The starting design is an antibody Fv that sits across helices and loops of a flavodoxin domain-containing protein from Ligilactobacillus acidipiscis.

Target sequence: MIAVRYCSKSGNTKKVAKMIAEKLGVEAASIEEPLPDQVDKLYLGGAVHGKMYSDLRKYAEKIDPSQVSEVFMFGTSGGAFSIKTEFTKALSKSGVKIGDGSLFLHGFAPKIKADLNDKQIQELTDFVEATK

Starting design: VH: QVQLQESGPGLVKPSQTLSLTCTVSGYPIDSGFRGNWIRQHPGKGLEWIGYITGPGTTNYNPSLKSRVTISRDTSKNQFSLKLSSVTAADTAVYYCARIHGEEGYWGQGTLVTVSS VL: DVVMTQSPLSLPVTLGQPASISCRSSQSLTRSNGNSLLEWFQQRPGQSPRLLIYGGSNRFSGVPDRFSGSGSGTDFTLKISRVEAEDVGVYYCYQIASRPKTFGQGTKLEIK

Modelled complex:
């Protein structure tokens, strides 16, 4: 079972999550939606503006490693910084396996909905193909 | 100050449904919440019953899965246990608990006796 | 189910002496990143259990430093460097690596 979950206030990570889910043949949902009984691969992402949202951090720290076999991180940010280090730390506390490969896209200002450029679409495609 | 408190009947007749509620204070039932039910039979060790998360994901002990329902009410900051078709073997102290990794909060426990 | 086997089941100890409790699991509890999905709880007489150790070796906030956890894979140990009267109770190991989550049988520590 593959699942895609996002924590997003601005909608940019939700858009990325939906694109990932489409390529995987599943639907994206927020972290407010329950997970299936067994998840082989969870694609989990959030938007950050300086630091990781507390809801995403708390969620990542409490993933049950007996239910979720592997997590692939993704996210969007406005600036050059990403939440990858904080996200990795949170997932490590839960004991879940962190998959090889992640997708962190930049240039997404909080108030501006932007389409992915050709390079970003290729990065997303490569990420999904390498992790599926 | 995080506290968990079990409530419900202390005496249940055989074949009926055991129903307990855990009231959580000092911590919201949010995306990082996991509430466990654990029981301790008289003179015996601890048995994990199952958990529920803030979003509503449940996991049950397979030995009890056919009789167990765990639910939550985020507006009341509560989560509940129902165990159907009880027998004398279900007599135990029932705990609600937030335990996983860096969390170790337990309620006081409530004795539930299954007796005619 | 992952079987958690504790030894000894009864542990009489003289005040001020060390105590050691073993927990063995039927499957590895240690992930490839070195994290152990193993916890230790203490249940004092008439009280609810409380967390002592998480992640195999990390002491929970407020737990005295005379408690330590060690081990990996399938073999874990809880040590009390100098037993005090308040340490009387039953000690349980608990695994979160597999469903169902399972406890050891318990080790009853008594002052002799």
């Amino acid at each position: 079972m593959i699942a895609v979950r996002y924590c997003s206030k601005s909608g940019n990570t939700k858009k990325v999550a939906k694109m990932i889910a489409e390529k995987l043949g599943v639907e994206a949902a927020s972290i407010e939606e329950p997970l299936p009984d067994q998840v082989d691969k969870l694609y989990l992402g959030g938007a950050v503006h300086g630091k990781m949202y507390s809801d995403l951090r708390k969620y990542a720290e409490k993933i049950d490693p007996s239910q979720v076999s592997e997590v692939f991180m993704f996210g969007t940010s406005g600036g050059a910084f990403s939440i990858k280090t904080e996200f990795t730390k949170a997932l490590s506390k839960s004991g879940v396996k962190i998959g090889d490969g992640s997708l962190f896209l930049h240039g997404f200002a909080p108030k501006i909905k932007a389409d992915l450029n050709d390079k970003q679409i290729q990065e997303l495609t490569d990420f999904v193909e390498a992790t599926k | 100050q995080v506290q968990l408190q079990e409530s419900g009947p202390g005496l249940v007749k055989p074949s009926q449904t055991l129903s307990l509620t855990c009231t959580v204070s000092g911590y919201p039932i949010d995306s990082g919440f996991r509430g466990n039910w654990i029981r301790q039979h008289p003179g015996k060790g601890l048995e994990w019953i199952g958990y529920i998360t803030g979003p509503g994901t449940t996991n049950y002990n397979p030995s009890l899965k056919s009789r167990v329902t765990i639910s939550r009410d985020t507006s009341k900051n509560q989560f509940s246990l129902k165990l159907s078709s009880v027998t004398a073997a279900d007599t135990a102290v029932y705990y609600c608990a937030r335990i996983h990794g860096e969390e170790g909060y337990w309620g006081q426990g409530t004795l539930v006796t299954v007796s005619s | 189910d992952v079987v958690m086997t504790q030894s000894p089941l009864s542990l009489p100890v003289t005040l001020g002496q060390p105590a050691s409790i073993s927990c063995r699991s039927s499957q590895s509890l240690t992930r490839s990143n070195g994290n152990s999905l193993l916890e230790w709880f203490q249940q004092r007489p008439g009280q609810s259990p409380r967390l002592l150790i998480y992640g195999g070796s990390n002491r929970f906030s407020g737990v005295p430093d005379r408690f330590s956890g060690s081990g990996s894979g399938t073999d874990f140990t809880l040590k009390i460097s100098r037993v005090e009267a308040e340490d009387v109770g039953v000690y349980y190991c608990y695994q979160i690596a597999s469903r169902p989550k399972t406890f050891g049988q318990g080790t009853k520590l008594e002052i002799k």

Numbering is sequential along each chain. Antibody residues are marked VH or VL; unmarked residues are the target's. Every structure and binding outcome here is computed, not measured.

VH Asp30 and VH Glu103 form salt bridges with Lys58 and Lys62 on a target helix. In the following loop, Asp64 meets VH Tyr51 and VL Lys101, while VL Arg99 reaches Asp37, Gln38, Ser66 and Gln67. This design is the first lead.

## VH 32 and 34, VL 37

What happens with VH G32Q/R34N and VL L37E? In CDR-H1, VH Gly32 grazes Lys58, Tyr59 and Lys62, and VH Arg34 hydrogen bonds to the Lys62 backbone and rests on Asp64. VL Leu37 lies against Pro65.

Predicted affinity falls sharply, and no reliable pose emerges. Crowding at the helix, a shortened hydrogen bond donor or a charge beside nonpolar Pro65 could each contribute.

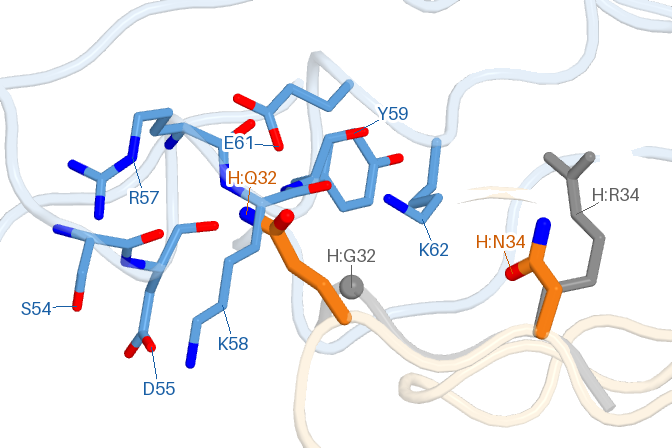
VH G32Q/R34N laid onto the earlier pose near Lys58, Tyr59 and Lys62, with old side chains gray, new ones orange and target residues blue. Throughout, dashed lines are the polar contacts of just the one model drawn; the text follows the consensus of the predictions, so the two can differ.

## VH 55 and 103, VL 37

How does VH P55Q/E103K with VL L37Y fare? VH Pro55 leans on Glu32, VH Glu103 pairs with Lys62, and VL Leu37 touches Pro65.

The calculation strongly disfavors the variant and cannot place it with confidence. Putting a positive charge opposite Lys62 is a plausible cause, though it is not isolated.

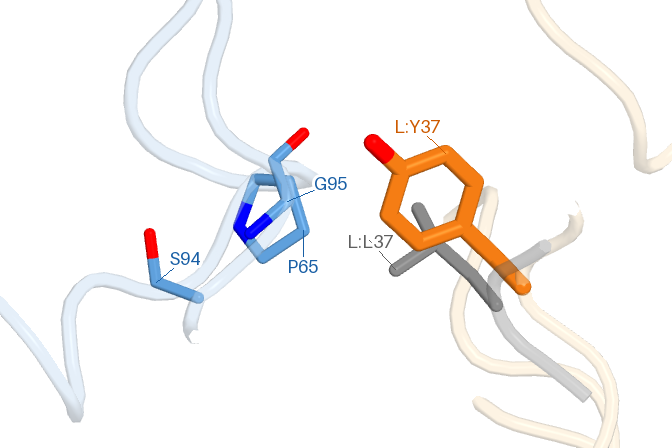
VL L37Y overlaid on the earlier pose beside Pro65, Ser94 and Gly95.

## VH 31 and VL 35

What if VH S31P and VL N35V replace polar side chains? VH Ser31 hydrogen bonds to the Asp55 backbone and touches Tyr59; VL Asn35 hydrogen bonds to the Ser92 backbone.

Computed binding goes up, and the variant becomes the current lead. VH Pro31 packs against Ile31 and Glu32, and VL Val35 against Gly95. VH Pro55 gains Glu33, although VH Asp30 now sits near like-charged Asp55. Compact nonpolar packing may outweigh the lost hydrogen bonds, but the credit cannot be divided.

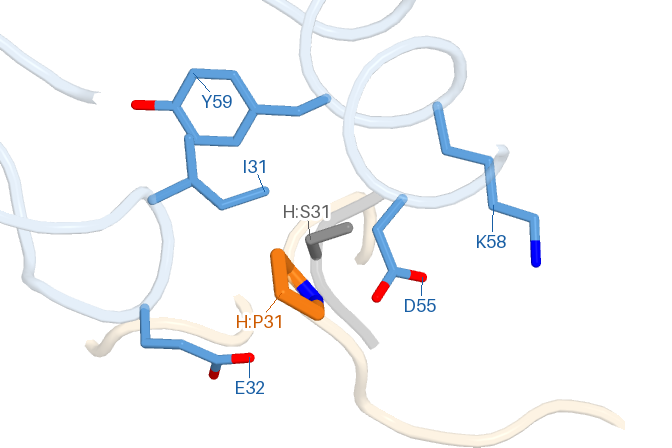
VH S31P with Ile31, Glu32, Asp55 and Tyr59.

## VH 51 and 56

What does VH Y51N/G56S do in CDR-H2? VH Tyr51 both hydrogen bonds to Asp64 and packs against it, while VH Gly56 only brushes Pro34.

The pair is predicted to be very harmful, leaving no dependable pose. Asparagine is probably too short to replace the tyrosine, and losing glycine may strain the loop.

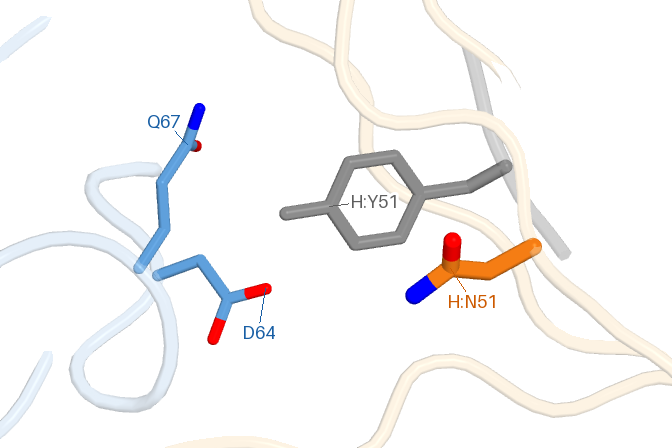
VH Y51N near Asp64 and Gln67.

## VH 31, VL 37 and 96

Is there a place for VH P31W with VL L37N/I96K? VH Pro31 contacts Ile31 and Glu32, VL Leu37 covers Pro65, and VL Ile96 skims Asp64, Pro65 and Ser66.

Computed binding drops steeply, with no trustworthy pose. Tryptophan may be too bulky, or the polar replacements may deprive Pro65 of its nonpolar surroundings.

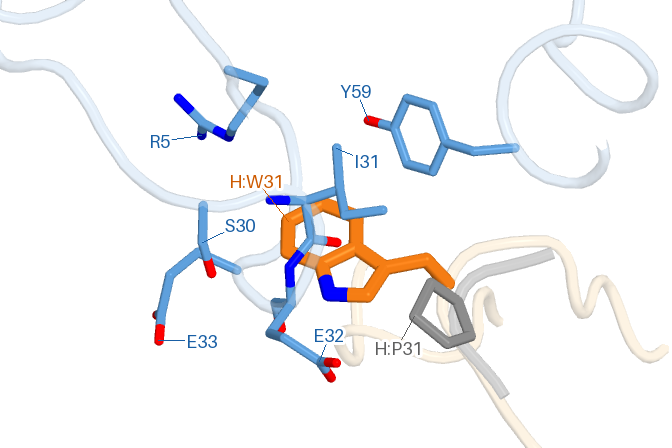
VH P31W superimposed on the earlier pose near Ile31, Glu32 and Tyr59.

## VH 55 and 102

How does the target take the positive charges of VH P55R/E102K? VH Pro55 lies along Glu32, Glu33 and Pro34, and VH Glu102 has marginal contact with Lys93.

The variant is heavily disfavored by the calculation, and its placement is uncertain. Despite the nearby glutamates, arginine may fit poorly where proline shapes the loop, and Lys93 may repel the new lysine.

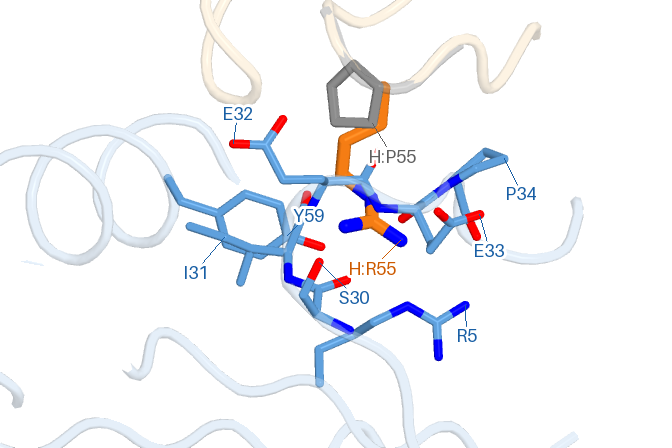
VH P55R laid onto the earlier pose near Glu32, Glu33 and Pro34.

## VH 32, VL 33 and 97

What follows from VH G32H with VL N33D/A97V? The original contacts are faint: VH Gly32 with Lys58, Tyr59 and Lys62, VL Asn33 with Gly95 and Val96, and VL Ala97 with Ser66.

Predicted affinity falls a long way. VH His32 packs against the same helix residues and hydrogen bonds to Lys62, VL Asp33 makes no lasting contact, and VL Val97 still just grazes Ser66. CDR-L1 trades contacts around Gly95. These contacts do not explain the loss.

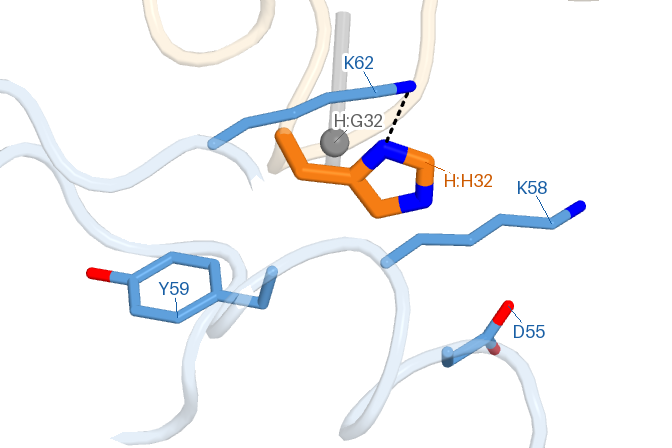
VH G32H against Asp55, Lys58, Tyr59 and Lys62.

## VH 58 and VL 35

What about VH T58P with VL V35E? VH Thr58 has no persistent target contact, and VL Val35 rests on Gly95.

Computed binding goes down substantially. VH Pro58 also stays off the target, VL Glu35 only skims Ser92, and VH Pro55 loses Glu33. Glutamate may suit the Gly95 surface poorly, or proline may distort CDR-H2.

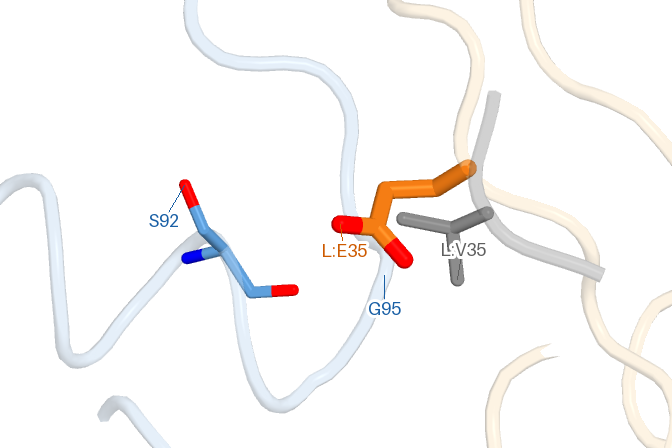
VL V35E near Ser92 and Gly95.

## VH 103

Does shortening an acid matter, as in VH E103D? In CDR-H3, VH Glu103 lies against Lys62 and forms a salt bridge with it.

Predicted affinity rises markedly, making this the current lead. VH Asp103 keeps the bridge, the VH His100 backbone gains a hydrogen bond to Lys62, and VH Pro31 packs on Asp55 and Tyr59. VH Pro55 loses Glu33, but the like-charge approach of VH Asp30 to Asp55 disappears. The shorter acid probably lets the loops settle better against the helix.

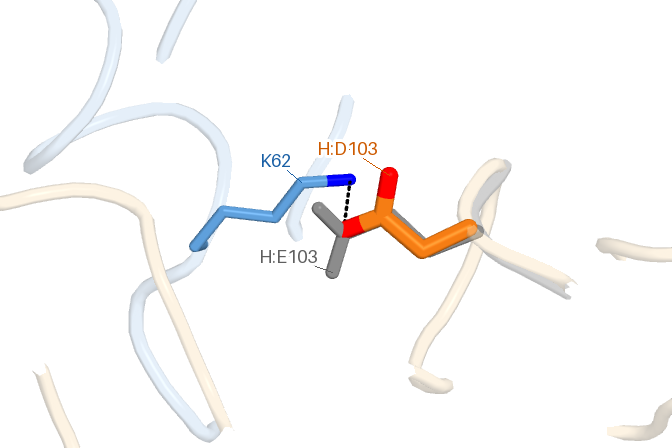
VH E103D beside Lys62.

## VH 100

What changes with VH H100F? VH His100 touches Asp64 and hydrogen bonds to Lys62 through its own backbone.

The mutation is predicted to be harmless but no help, so the lead stands. VH Phe100 retains the backbone bond and spreads over Lys62, Ile63 and Asp64, while VH Asp30 again nears Asp55. Either ring seems to serve, perhaps because that bond needs no particular side chain.

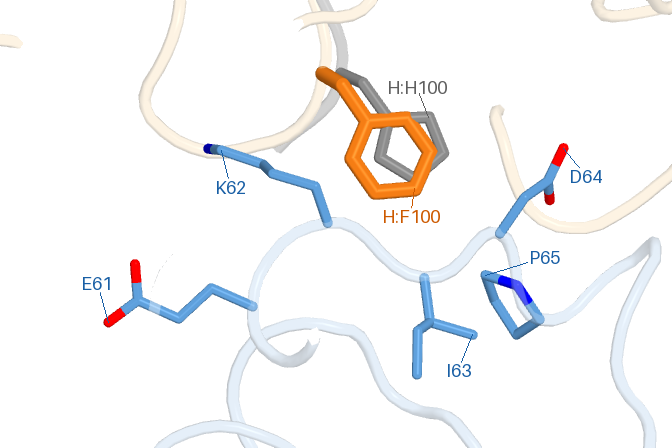
VH H100F alongside Lys62, Ile63 and Asp64.

## VH 32

What does VH G32Q do alone? VH Gly32 is in light contact with Lys58, Tyr59 and Lys62.

Computed binding plunges, and no convincing pose is found. There is probably little room for a side chain here, or the loop needs glycine's backbone freedom. This mutation could account for the first variant's loss, and it casts suspicion on the earlier histidine.

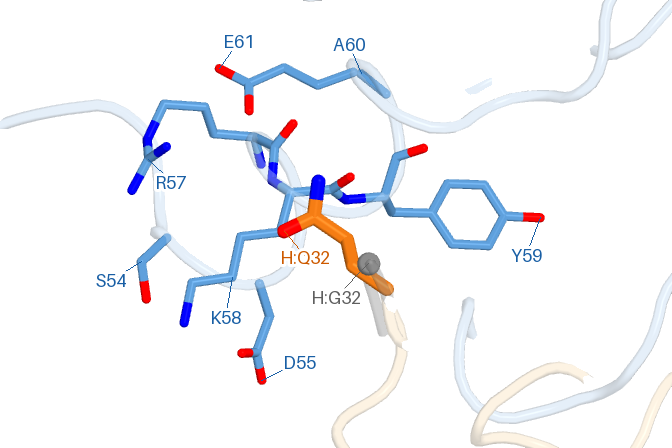
VH G32Q overlaid on the earlier pose near Asp55, Lys58 and Tyr59.

## VH 57 and VL 37

How do the larger side chains of VH T57M and VL L37F fit? VH Thr57 hydrogen bonds to the Leu35 backbone, and VL Leu37 sits on Pro65.

The calculation disfavors them by a wide margin. VH Met57 touches Asp37 but lacks the hydrogen bond, and VL Phe37 covers Pro65 and Gly95. VH His100 loses its bond to Lys62, and VH Pro31 shifts from Asp55 toward Glu32. The added bulk may displace the binder.

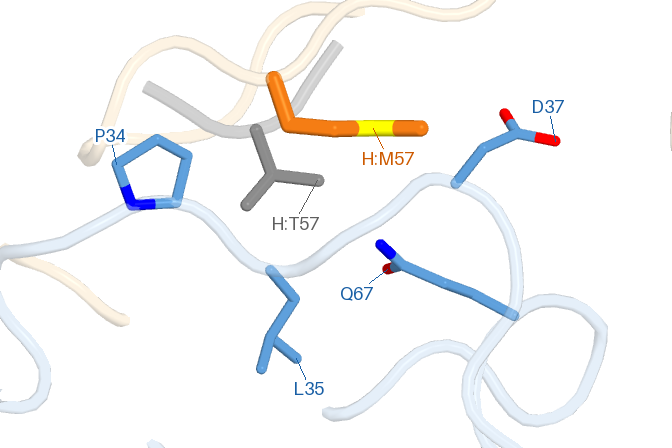
VH T57M near Pro34, Leu35 and Asp37.

## VH 51

Can histidine stand in for tyrosine in VH Y51H? VH Tyr51 presses against Asp64 and hydrogen bonds to it.

The swap is predicted to be severely harmful. VH His51 hardly reaches Asp64, and new packing there by VH Arg34 does not compensate. Together with the asparagine variant, this suggests that tyrosine's length and hydroxyl matter.

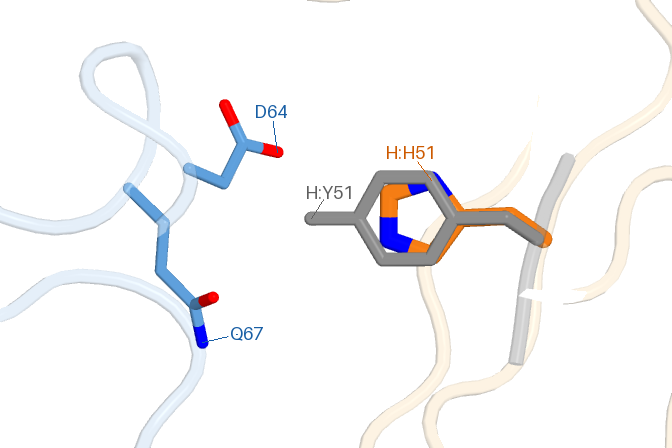
VH Y51H with Asp64 and Gln67.

## VH 55 and VL 101

What is the effect of VH P55L with VL K101R? VH Pro55 now nestles against Ile31, Glu32 and Tyr59. VL Lys101 forms a salt bridge with Asp64 and a hydrogen bond with Ser66.

Predicted affinity falls far below the current lead's. VL Arg101 preserves both interactions, but VH Leu55 touches Glu32 and Pro34, and VH Pro31 loses Ile31, Asp55 and Tyr59. Disrupted packing around the prolines is the likelier cause, though neither mutation is tested alone.

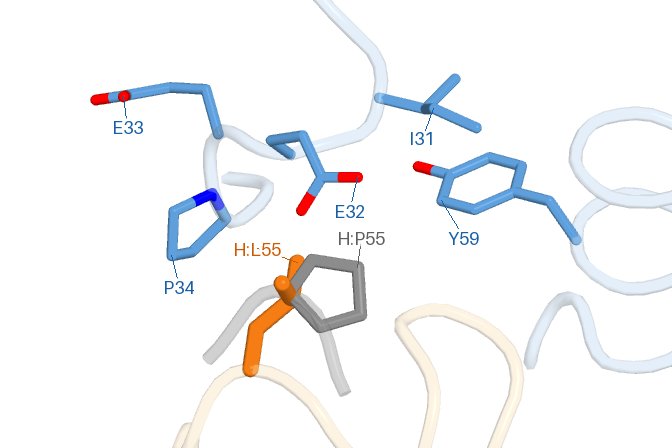
VH P55L among Ile31, Glu32, Pro34 and Tyr59.

## VH 34, 100 and 101

What comes of VH R34H/H100F/G101R? VH Arg34 hydrogen bonds to the Lys62 backbone, VH His100 contacts Lys62 and Asp64, and VH Gly101 has no regular target contact.

The calculation favors this variant, which becomes the current lead. VH His34 keeps the hydrogen bond and adds packing on Lys62, VH Phe100 covers Lys62 and Asp64, and VH Arg101 bonds to the Lys93 backbone. VL Arg31 gains a bond to the Gly95 backbone. These additions apparently outweigh like charges meeting, VH Arg98 near Lys62 and VH Glu102 near Glu61. Since VH H100F alone was neutral, the gain probably needs at least one of its companions.

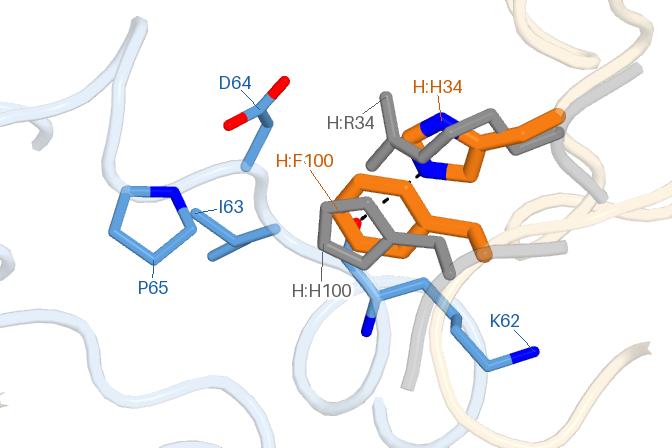
VH R34H/H100F around Lys62, Ile63 and Asp64.

## VH 100 and 101, VL 35

Where does VH F100H/R101L with VL V35N lead? VH Phe100 rests on Lys62 and Asp64, VH Arg101 bonds to the Lys93 backbone, and VL Val35 touches Gly95.

Computed binding holds about level, and the lead is retained. VH His100 hydrogen bonds with Lys62, VH Leu101 packs against Lys62 and Ser94, and VL Asn35 takes over bonding to the Lys93 backbone. Both like-charge approaches vanish. This region seems to accept alternative mixes of packing and hydrogen bonding.

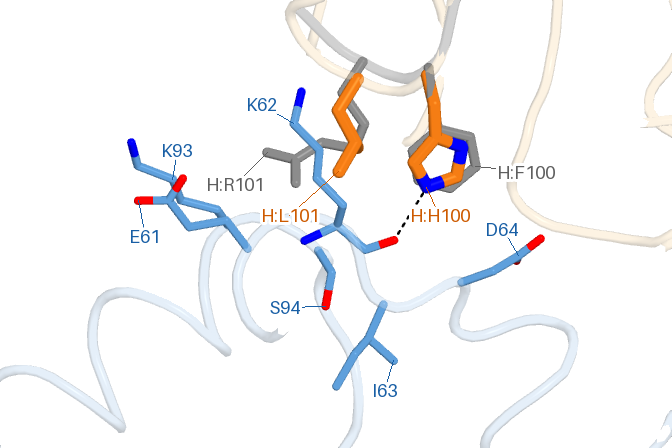
VH F100H/R101L near Lys62, Asp64, Lys93 and Ser94.

## VH 31

How does an acid behave in VH P31D? VH Pro31 lies against Asp55 and Tyr59.

Predicted affinity falls, so the mutation is not kept. VH Asp31 forms a salt bridge with Lys58, but VH Asp30 loses its own, and the new acid sits near Asp55. VH Pro55 also loses Ile31 and Tyr59. The bridge seems merely to move, at the cost of repulsion and packing.

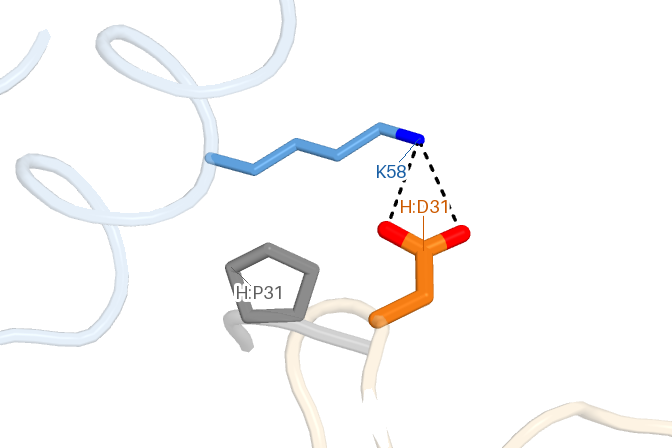
VH P31D near Lys58, with the old binder laid onto the new pose.

## What the target asks of a binder

The best design overall carries VH S31P/R34H/H100F/G101R/E103D and VL N35V. Its modelled interface is confident, and its predicted affinity is far above the starting design's.

Final design: VH: QVQLQESGPGLVKPSQTLSLTCTVSGYPIDPGFHGNWIRQHPGKGLEWIGYITGPGTTNYNPSLKSRVTISRDTSKNQFSLKLSSVTAADTAVYYCARIFREDGYWGQGTLVTVSS VL: DVVMTQSPLSLPVTLGQPASISCRSSQSLTRSNGVSLLEWFQQRPGQSPRLLIYGGSNRFSGVPDRFSGSGSGTDFTLKISRVEAEDVGVYYCYQIASRPKTFGQGTKLEIK

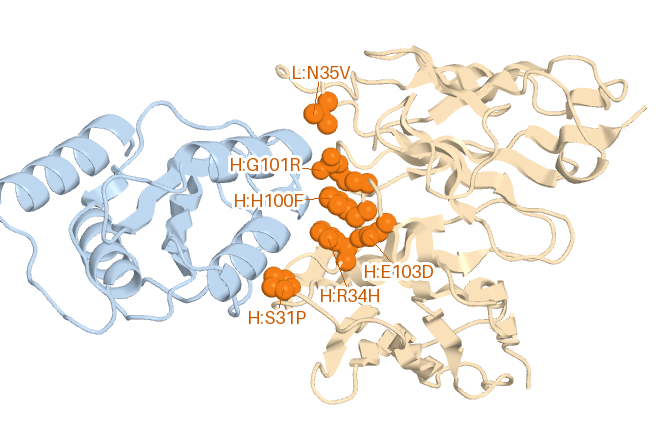
The final complex, with the target pale blue, the binder pale orange and side chains that differ from the start as orange spheres.

The predictions favor an interface centered on Lys62 and Asp64. Lys62 is best met by a short acid at VH 103, with VH His34 bonding to its backbone and histidine or phenylalanine at VH 100. Asp64 calls for the reach of VH Tyr51 and pairs with VL Lys101.

Around that center, the favored design keeps VH Asp30 opposite Lys58, compact prolines at VH 31 and 55 against Tyr59, and glycine at VH 32. VH Thr57 and VL Arg99 hydrogen bond along the Leu35 to Gln38 loop. Near Ser92 to Gly95 there is more freedom, with arginine or leucine at VH 101 and valine or asparagine at VL 35 working in the combinations tried.

The predictions argue most directly against glutamine at VH 32, histidine at VH 51 and an acid at VH 31. Replacing VH Pro55 or VL Leu37, or reversing the acidic charges in CDR-H3, also looks risky, though these changes were only tried alongside others.